Q: How can a nanobody cover a patch of nonpolar side chains while also accommodating the acidic and basic groups around it? That is the problem at this site, formed by helix and strand, on a stress-response A/B barrel domain-containing protein.

The target is: MTIRHVVLFDYADVPEREIQEVIAGLNALPGKIPEILDWSLTEDLGKRAGSFRYCLIAHFEDMATMERYLAHPEHEKAVARAMPILTRLAEHDHLV

The starting nanobody is: QWQLVESGGGLVQAGGSLRLSCTASGFTISESWMGWYRQTAGNEREWVAAITTSDITLYADSVKGRFTISRDNAKNTVYLQMNSLKPEDTAVYYCAAFDRRRTRGGVYELYWGQGTPVTVSS

Co-folded model of the target and the binder:
Amino acid sequence: MTIRHVVLFDYADVPEREIQEVIAGLNALPGKIPEILDWSLTEDLGKRAGSFRYCLIAHFEDMATMERYLAHPEHEKAVARAMPILTRLAEHDHLV
Amino acid sequence: QWQLVESGGGLVQAGGSLRLSCTASGFTISESWMGWYRQTAGNEREWVAAITTSDITLYADSVKGRFTISRDNAKNTVYLQMNSLKPEDTAVYYCAAFDRRRTRGGVYELYWGQGTPVTVSS
């Protein structure tokens, strides 16, 4: 069984370049953090009121492995780059 | 209740330096990701710099090598040292905080200061 880590996030009304820099930084993480078993970062199609614009799904061997990912310096850098443009973020972790 | 108060803005000539401060109350910055943003009239806010809880720093390309973000946890204050200022650095500068261990209804949100204006004359 593995851990599925799901992150939903949205962003402020900022230049598209800033949003794309955040997305690129996140998408670079699988090449830098070996704990990541699988990775998907996709944009919402439904566009309902209250929807989050992006959904990140990543898989890890167990919770300890996911905690190493969360503490990894490259993850911290990606999150620090994202913080100024985020308006909302929600997280969910479960077994699969 | 959380507050962020920026100070240190003002008028400076091109090539000069300023140090902005952002003092937090209602929470401890040592456990927060902190950032600086700037906004010119008629434009969207632009990210400038960020510092993580482990003191990893990041900068926008436009300010790398000229600006330095730092924090003093004892004073609950984040700084932005701005050197070699250019007229295009003219903006209102905002401090922002994000703490993933504190939520509002289970959703994490950024907190913003009120801003401090910086004008760089040529």

A: The structures and all effects on binding here are a prediction model's guesses, presumably sensible ones, rather than measurements. Numbering is sequential along each chain, with no antibody scheme.

Initially, binder W33 in CDR1 lies against the target's helical V79 and M83, and CDR2 meets the same helical face. CDR3 reaches the strand, where binder Y108 forms a backbone hydrogen bond with target L89. Each trial alters the parent, meaning the best design so far.

Q: What does W33S do?

A: It ranks about the same, so the parent stays. Serine gives up tryptophan's packing on target V79 and M83, and the backbone bond to L89 also goes. Binder S54 gains a hydrogen bond to target E76, and binder Y108 reaches M83, which may compensate.

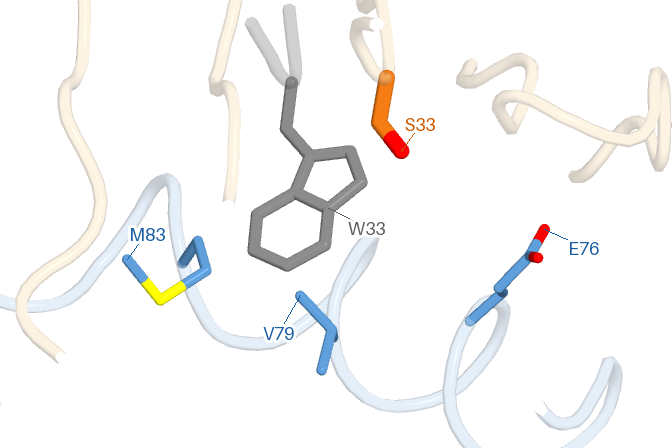
W33S with target E76, V79 and M83, showing the old side chain in gray, the new in orange and target residues in blue. Throughout, dashed lines are the polar contacts of just the one model drawn; a bond that most other predictions lack is treated as absent in the text.

Q: What about S54K+Y108L?

A: The pair is level with the parent and is set aside. Lysine rests against target E76, which serine only grazes. Leucine keeps the backbone bond and packing with target L89 but loses E91. A gain and a loss may cancel, though neither is tested separately.

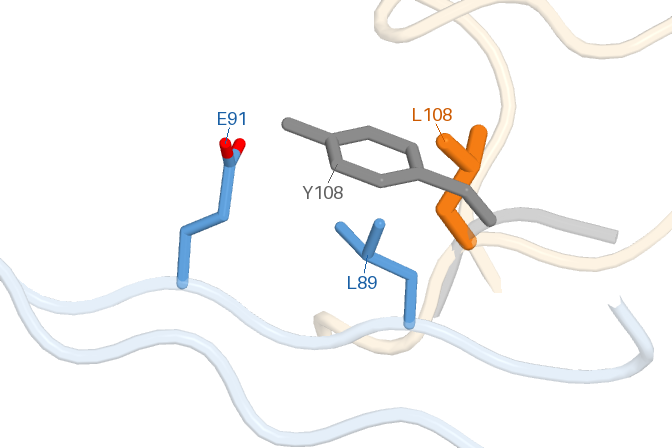
Y108L with target L89 and E91.

Q: How does W33L fare?

A: It ranks better and becomes the parent. Leucine retains target V79 and M83 and adds A80, although binder F98 loses contact with M83. A compact aliphatic side chain plausibly fits this nonpolar stretch of helix more neatly than a broad indole.

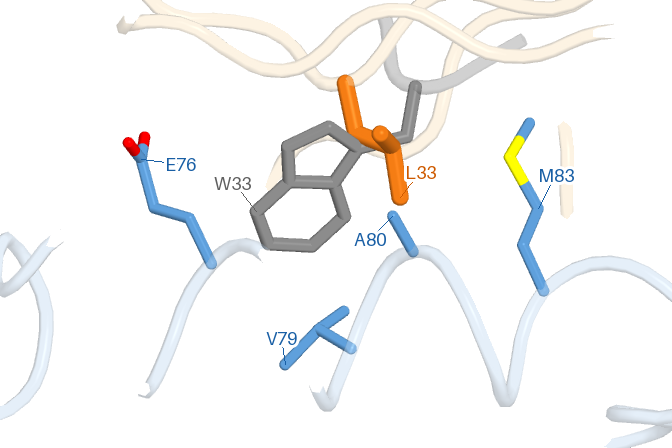
W33L beside target E76, V79, A80 and M83.

Q: And L33F?

A: The ranking is essentially unchanged, and leucine stays. Phenylalanine touches the same target residues plus E76, and binder F98 regains M83, but binder L58 loses target A80. The ring appears to redistribute packing without a net benefit.

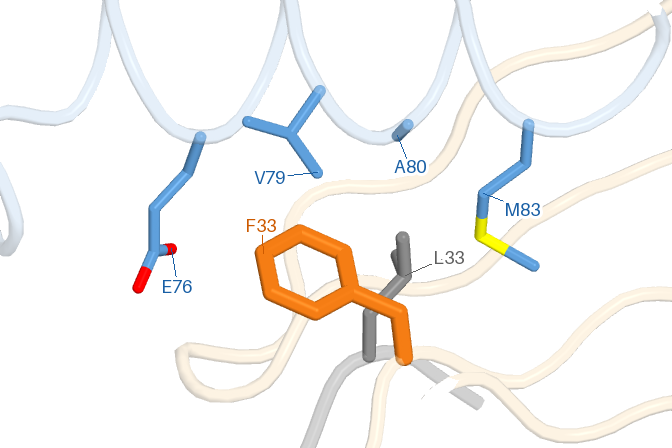
L33F beside target E76, V79, A80 and M83.

Q: What comes of L33I+Y108I?

A: This design is superior by the score, and both substitutions carry forward. Binder I33 covers target V79, A80 and M83 as leucine does. Binder I108 keeps the backbone bond and packing with target L89, while giving up tyrosine's packing and hydrogen bond with E91. Binder F98 returns to target M83, so improved nonpolar fit is a possible reason, but neither substitution can be credited alone.

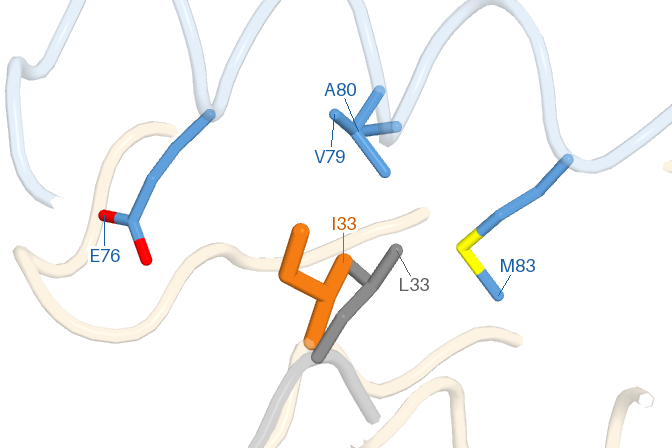
L33I with target E76, V79, A80 and M83.

Q: What happens with T103R in CDR3?

A: It ranks better and is kept. Threonine has no consistent contact with the target, whereas arginine forms a salt bridge with E91 on the target strand. Its length and positive charge probably let it engage a carboxylate beyond threonine's reach.

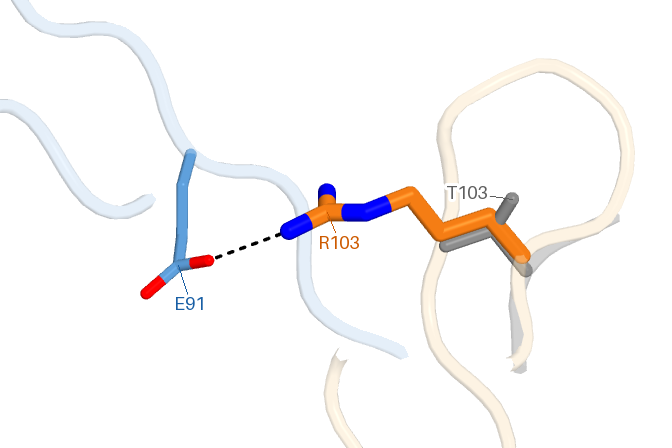
T103R with target E91.

Q: How about L58V in CDR2?

A: Valine is inferior by the score, so leucine remains. Both touch target A80 and R81, and binder Y37 even gains contact with target M83. The shorter side chain may fill the space less well, but the contacts alone do not explain the drop.

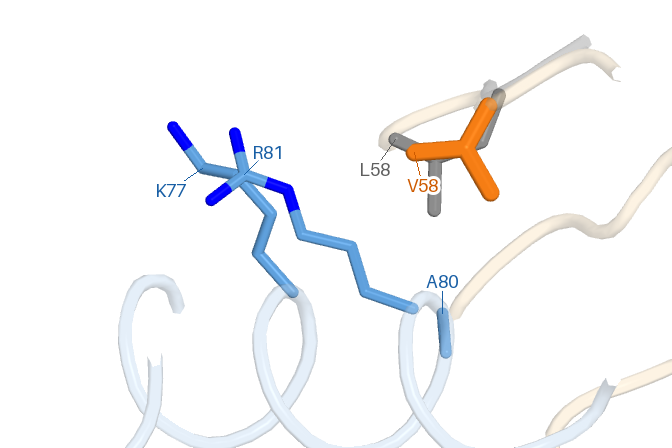
L58V beside target K77, A80 and R81.

Q: What does L110Y do in CDR3?

A: It ranks worse and is dropped. Leucine simply rests on target M83. Tyrosine also touches P84 and L86 and hydrogen-bonds to the backbone of M83 and L86, but the nanobody shifts. Among other rearrangements, binder Y37 and T53 lose their hydrogen bonds to target M83 and E76, respectively. Accommodating the larger ring may cost more than its new contacts return.

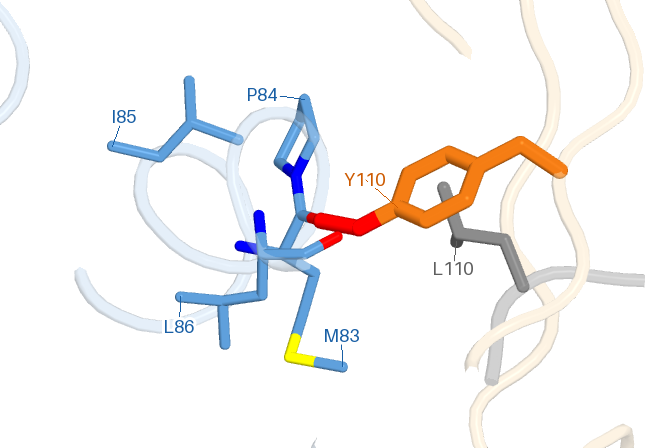
L110Y with target M83, P84, I85 and L86.

Q: And G35F in CDR1?

A: By the score it is superior, giving a new parent. Glycine scarcely reaches target M83, while phenylalanine lies against both A80 and M83. Binder I33 cedes those residues and picks up target E76, binder I108 gains E91, and binder Y37 loses its hydrogen bond to M83. The ring probably fills space that glycine leaves empty over the nonpolar patch.

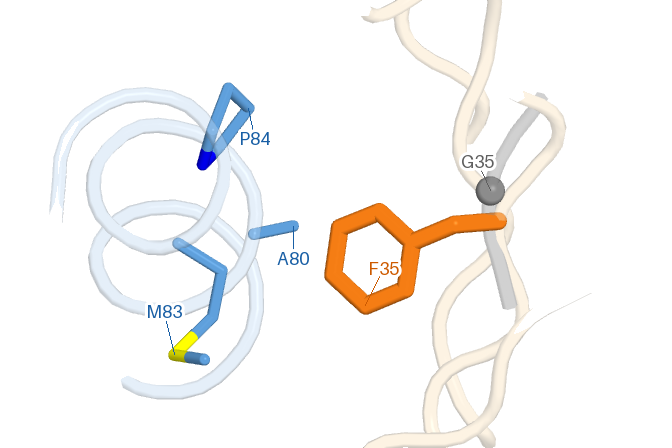
G35F with target A80, M83 and P84.

Q: What is the effect of I108Y on this parent?

A: The two rank about equally, and isoleucine stays. Tyrosine still touches target L89 and E91, gaining a hydrogen bond to E91 but losing the backbone bond to L89. Meanwhile, binder R100 moves its salt bridge from target E91 to E67. This looks like an even exchange of polar interactions.

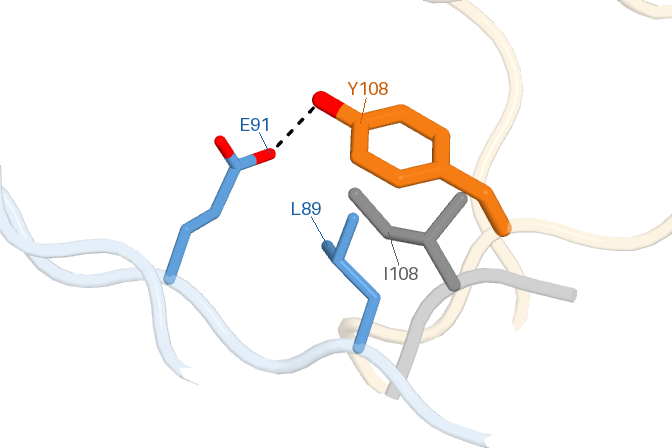
I108Y with target L89 and E91.

Q: How does L58F turn out?

A: It ranks worse, leaving the parent in place. Phenylalanine meets target K77, A80 and R81 just as leucine does, so the contacts offer no explanation. Taken with valine, it suggests that leucine's size and shape suit a surface made of alanine and, presumably, the hydrocarbon stems of basic side chains.

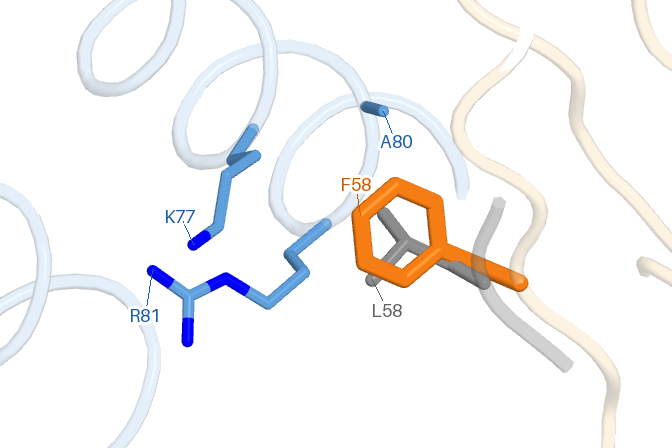
L58F beside target K77, A80 and R81.

Q: What about I108T?

A: The result is comparable to the parent, which is retained. Threonine touches target T87 in place of L89 and E91, and the backbone bond is lost. Binder V107 takes up packing on L89, and binder R100 again switches to target E67. The loop seems able to settle into an alternative arrangement.

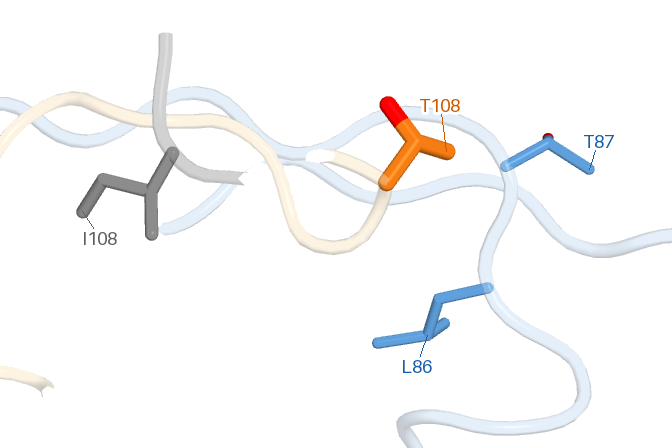
I108T with target L86 and T87, the old binder laid onto the new pose.

Q: Where does I33L rank?

A: About level, so I33 stays. With binder F35 present, either isomer touches target E76 and V79. The position of the branch appears to matter little in this setting.

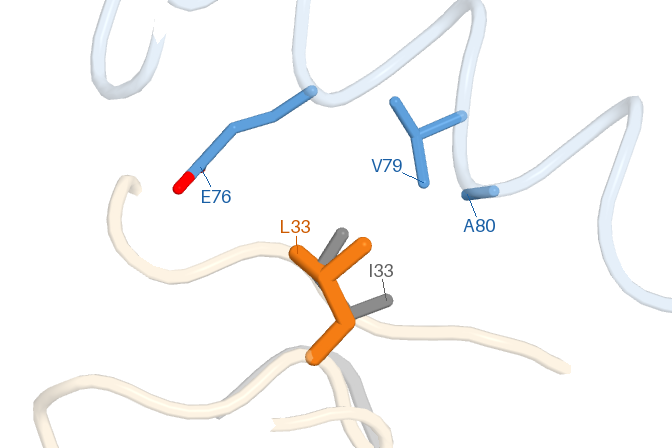
I33L beside target E76, V79 and A80.

Q: And I108M?

A: It is neither superior nor inferior by the score, and is not adopted. Methionine spreads over target M83, L86 and L89 but loses E91 and the backbone bond. Binder R100 once more trades target E91 for E67. The flexible side chain's new packing may offset what is lost along the strand.

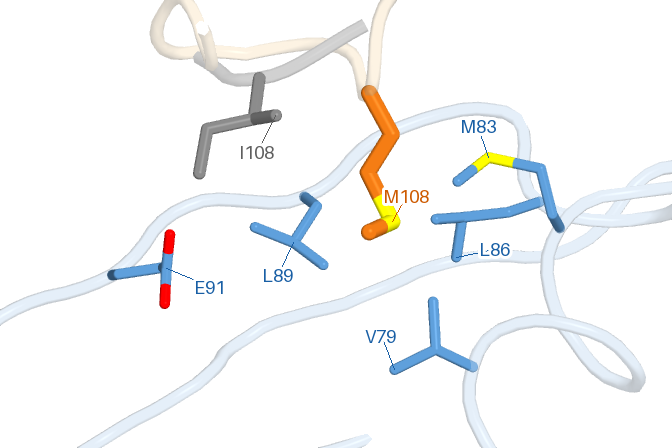
I108M with target V79, M83, L86, L89 and E91.

Q: What follows from R100K in CDR3?

A: Lysine ranks worse, and arginine is retained. Arginine lies against target L70 and E91 and forms a salt bridge with E91, whereas lysine pairs with E76. Binder F98 also loses target V79 and L89, and binder I108 loses its backbone bond. The charge is unchanged, so arginine's reach and broad guanidinium group may be what helps position the loop.

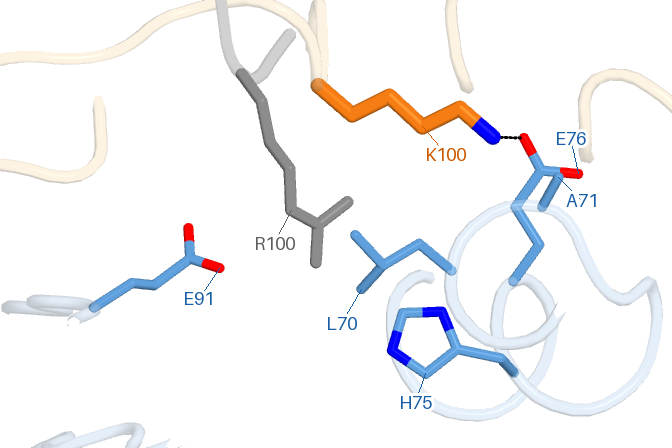
R100K with target L70, A71, H75, E76 and E91.

Q: What does R102N do, nearby in that loop?

A: It is superior by the score and is carried forward. Neither side chain contacts the target consistently, so the interface does not explain the gain. An effect on loop shape, or less repulsion among neighbouring binder arginines, is conceivable.

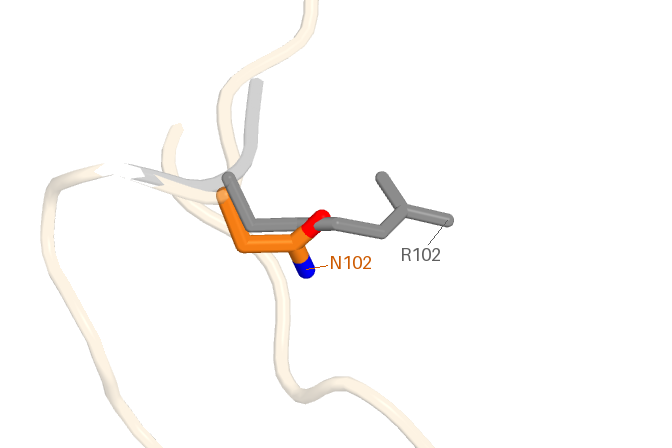
R102N, with no target residue close enough to be drawn.

Q: Which design is best overall?

A: The one carrying W33I+G35F+R102N+T103R+Y108I. It ranks far better than the start, and its interface is predicted with confidence.

Its sequence is: QWQLVESGGGLVQAGGSLRLSCTASGFTISESIMFWYRQTAGNEREWVAAITTSDITLYADSVKGRFTISRDNAKNTVYLQMNSLKPEDTAVYYCAAFDRRNRRGGVIELYWGQGTPVTVSS

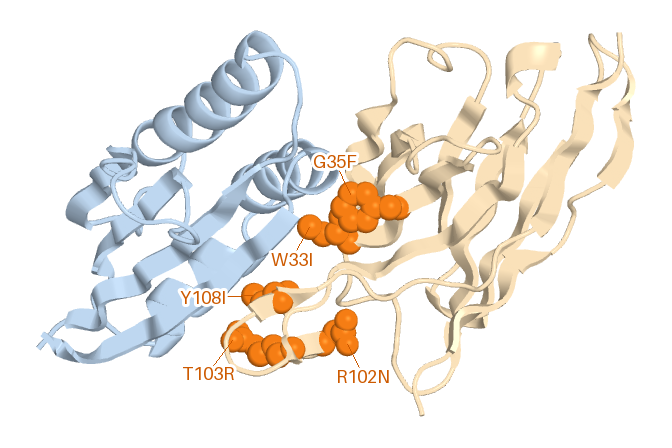
The whole final complex, with the target pale blue, the binder pale orange and side chains that differ from the start as orange spheres.

Q: What does this target want from a binder?

A: The predictions favor nonpolar cover for target V79, A80 and M83. On the binder, that means a medium aliphatic side chain at 33 and phenylalanine at 35, supported by F98 and by leucines at 58 and 110. Around them, binder W47 meets target P84, binder I56 meets P73 and K77, and binder T53 hydrogen-bonds to E76.

Along the strand, they favor arginines at binder 100 and 103, both paired with target E91. Binder G106 and I108 make backbone hydrogen bonds to target E91 and L89, although position 108 tolerates varied side chains as the contacts rearrange. Asparagine is preferred to arginine at binder 102, for no clear reason.

The binder substitutions to avoid, by these predictions, are valine or phenylalanine at 58, tyrosine at 110 and lysine at 100. Added bulk seems useful where there is room to fill, while extra contacts or a conserved charge alone do not ensure a better ranking.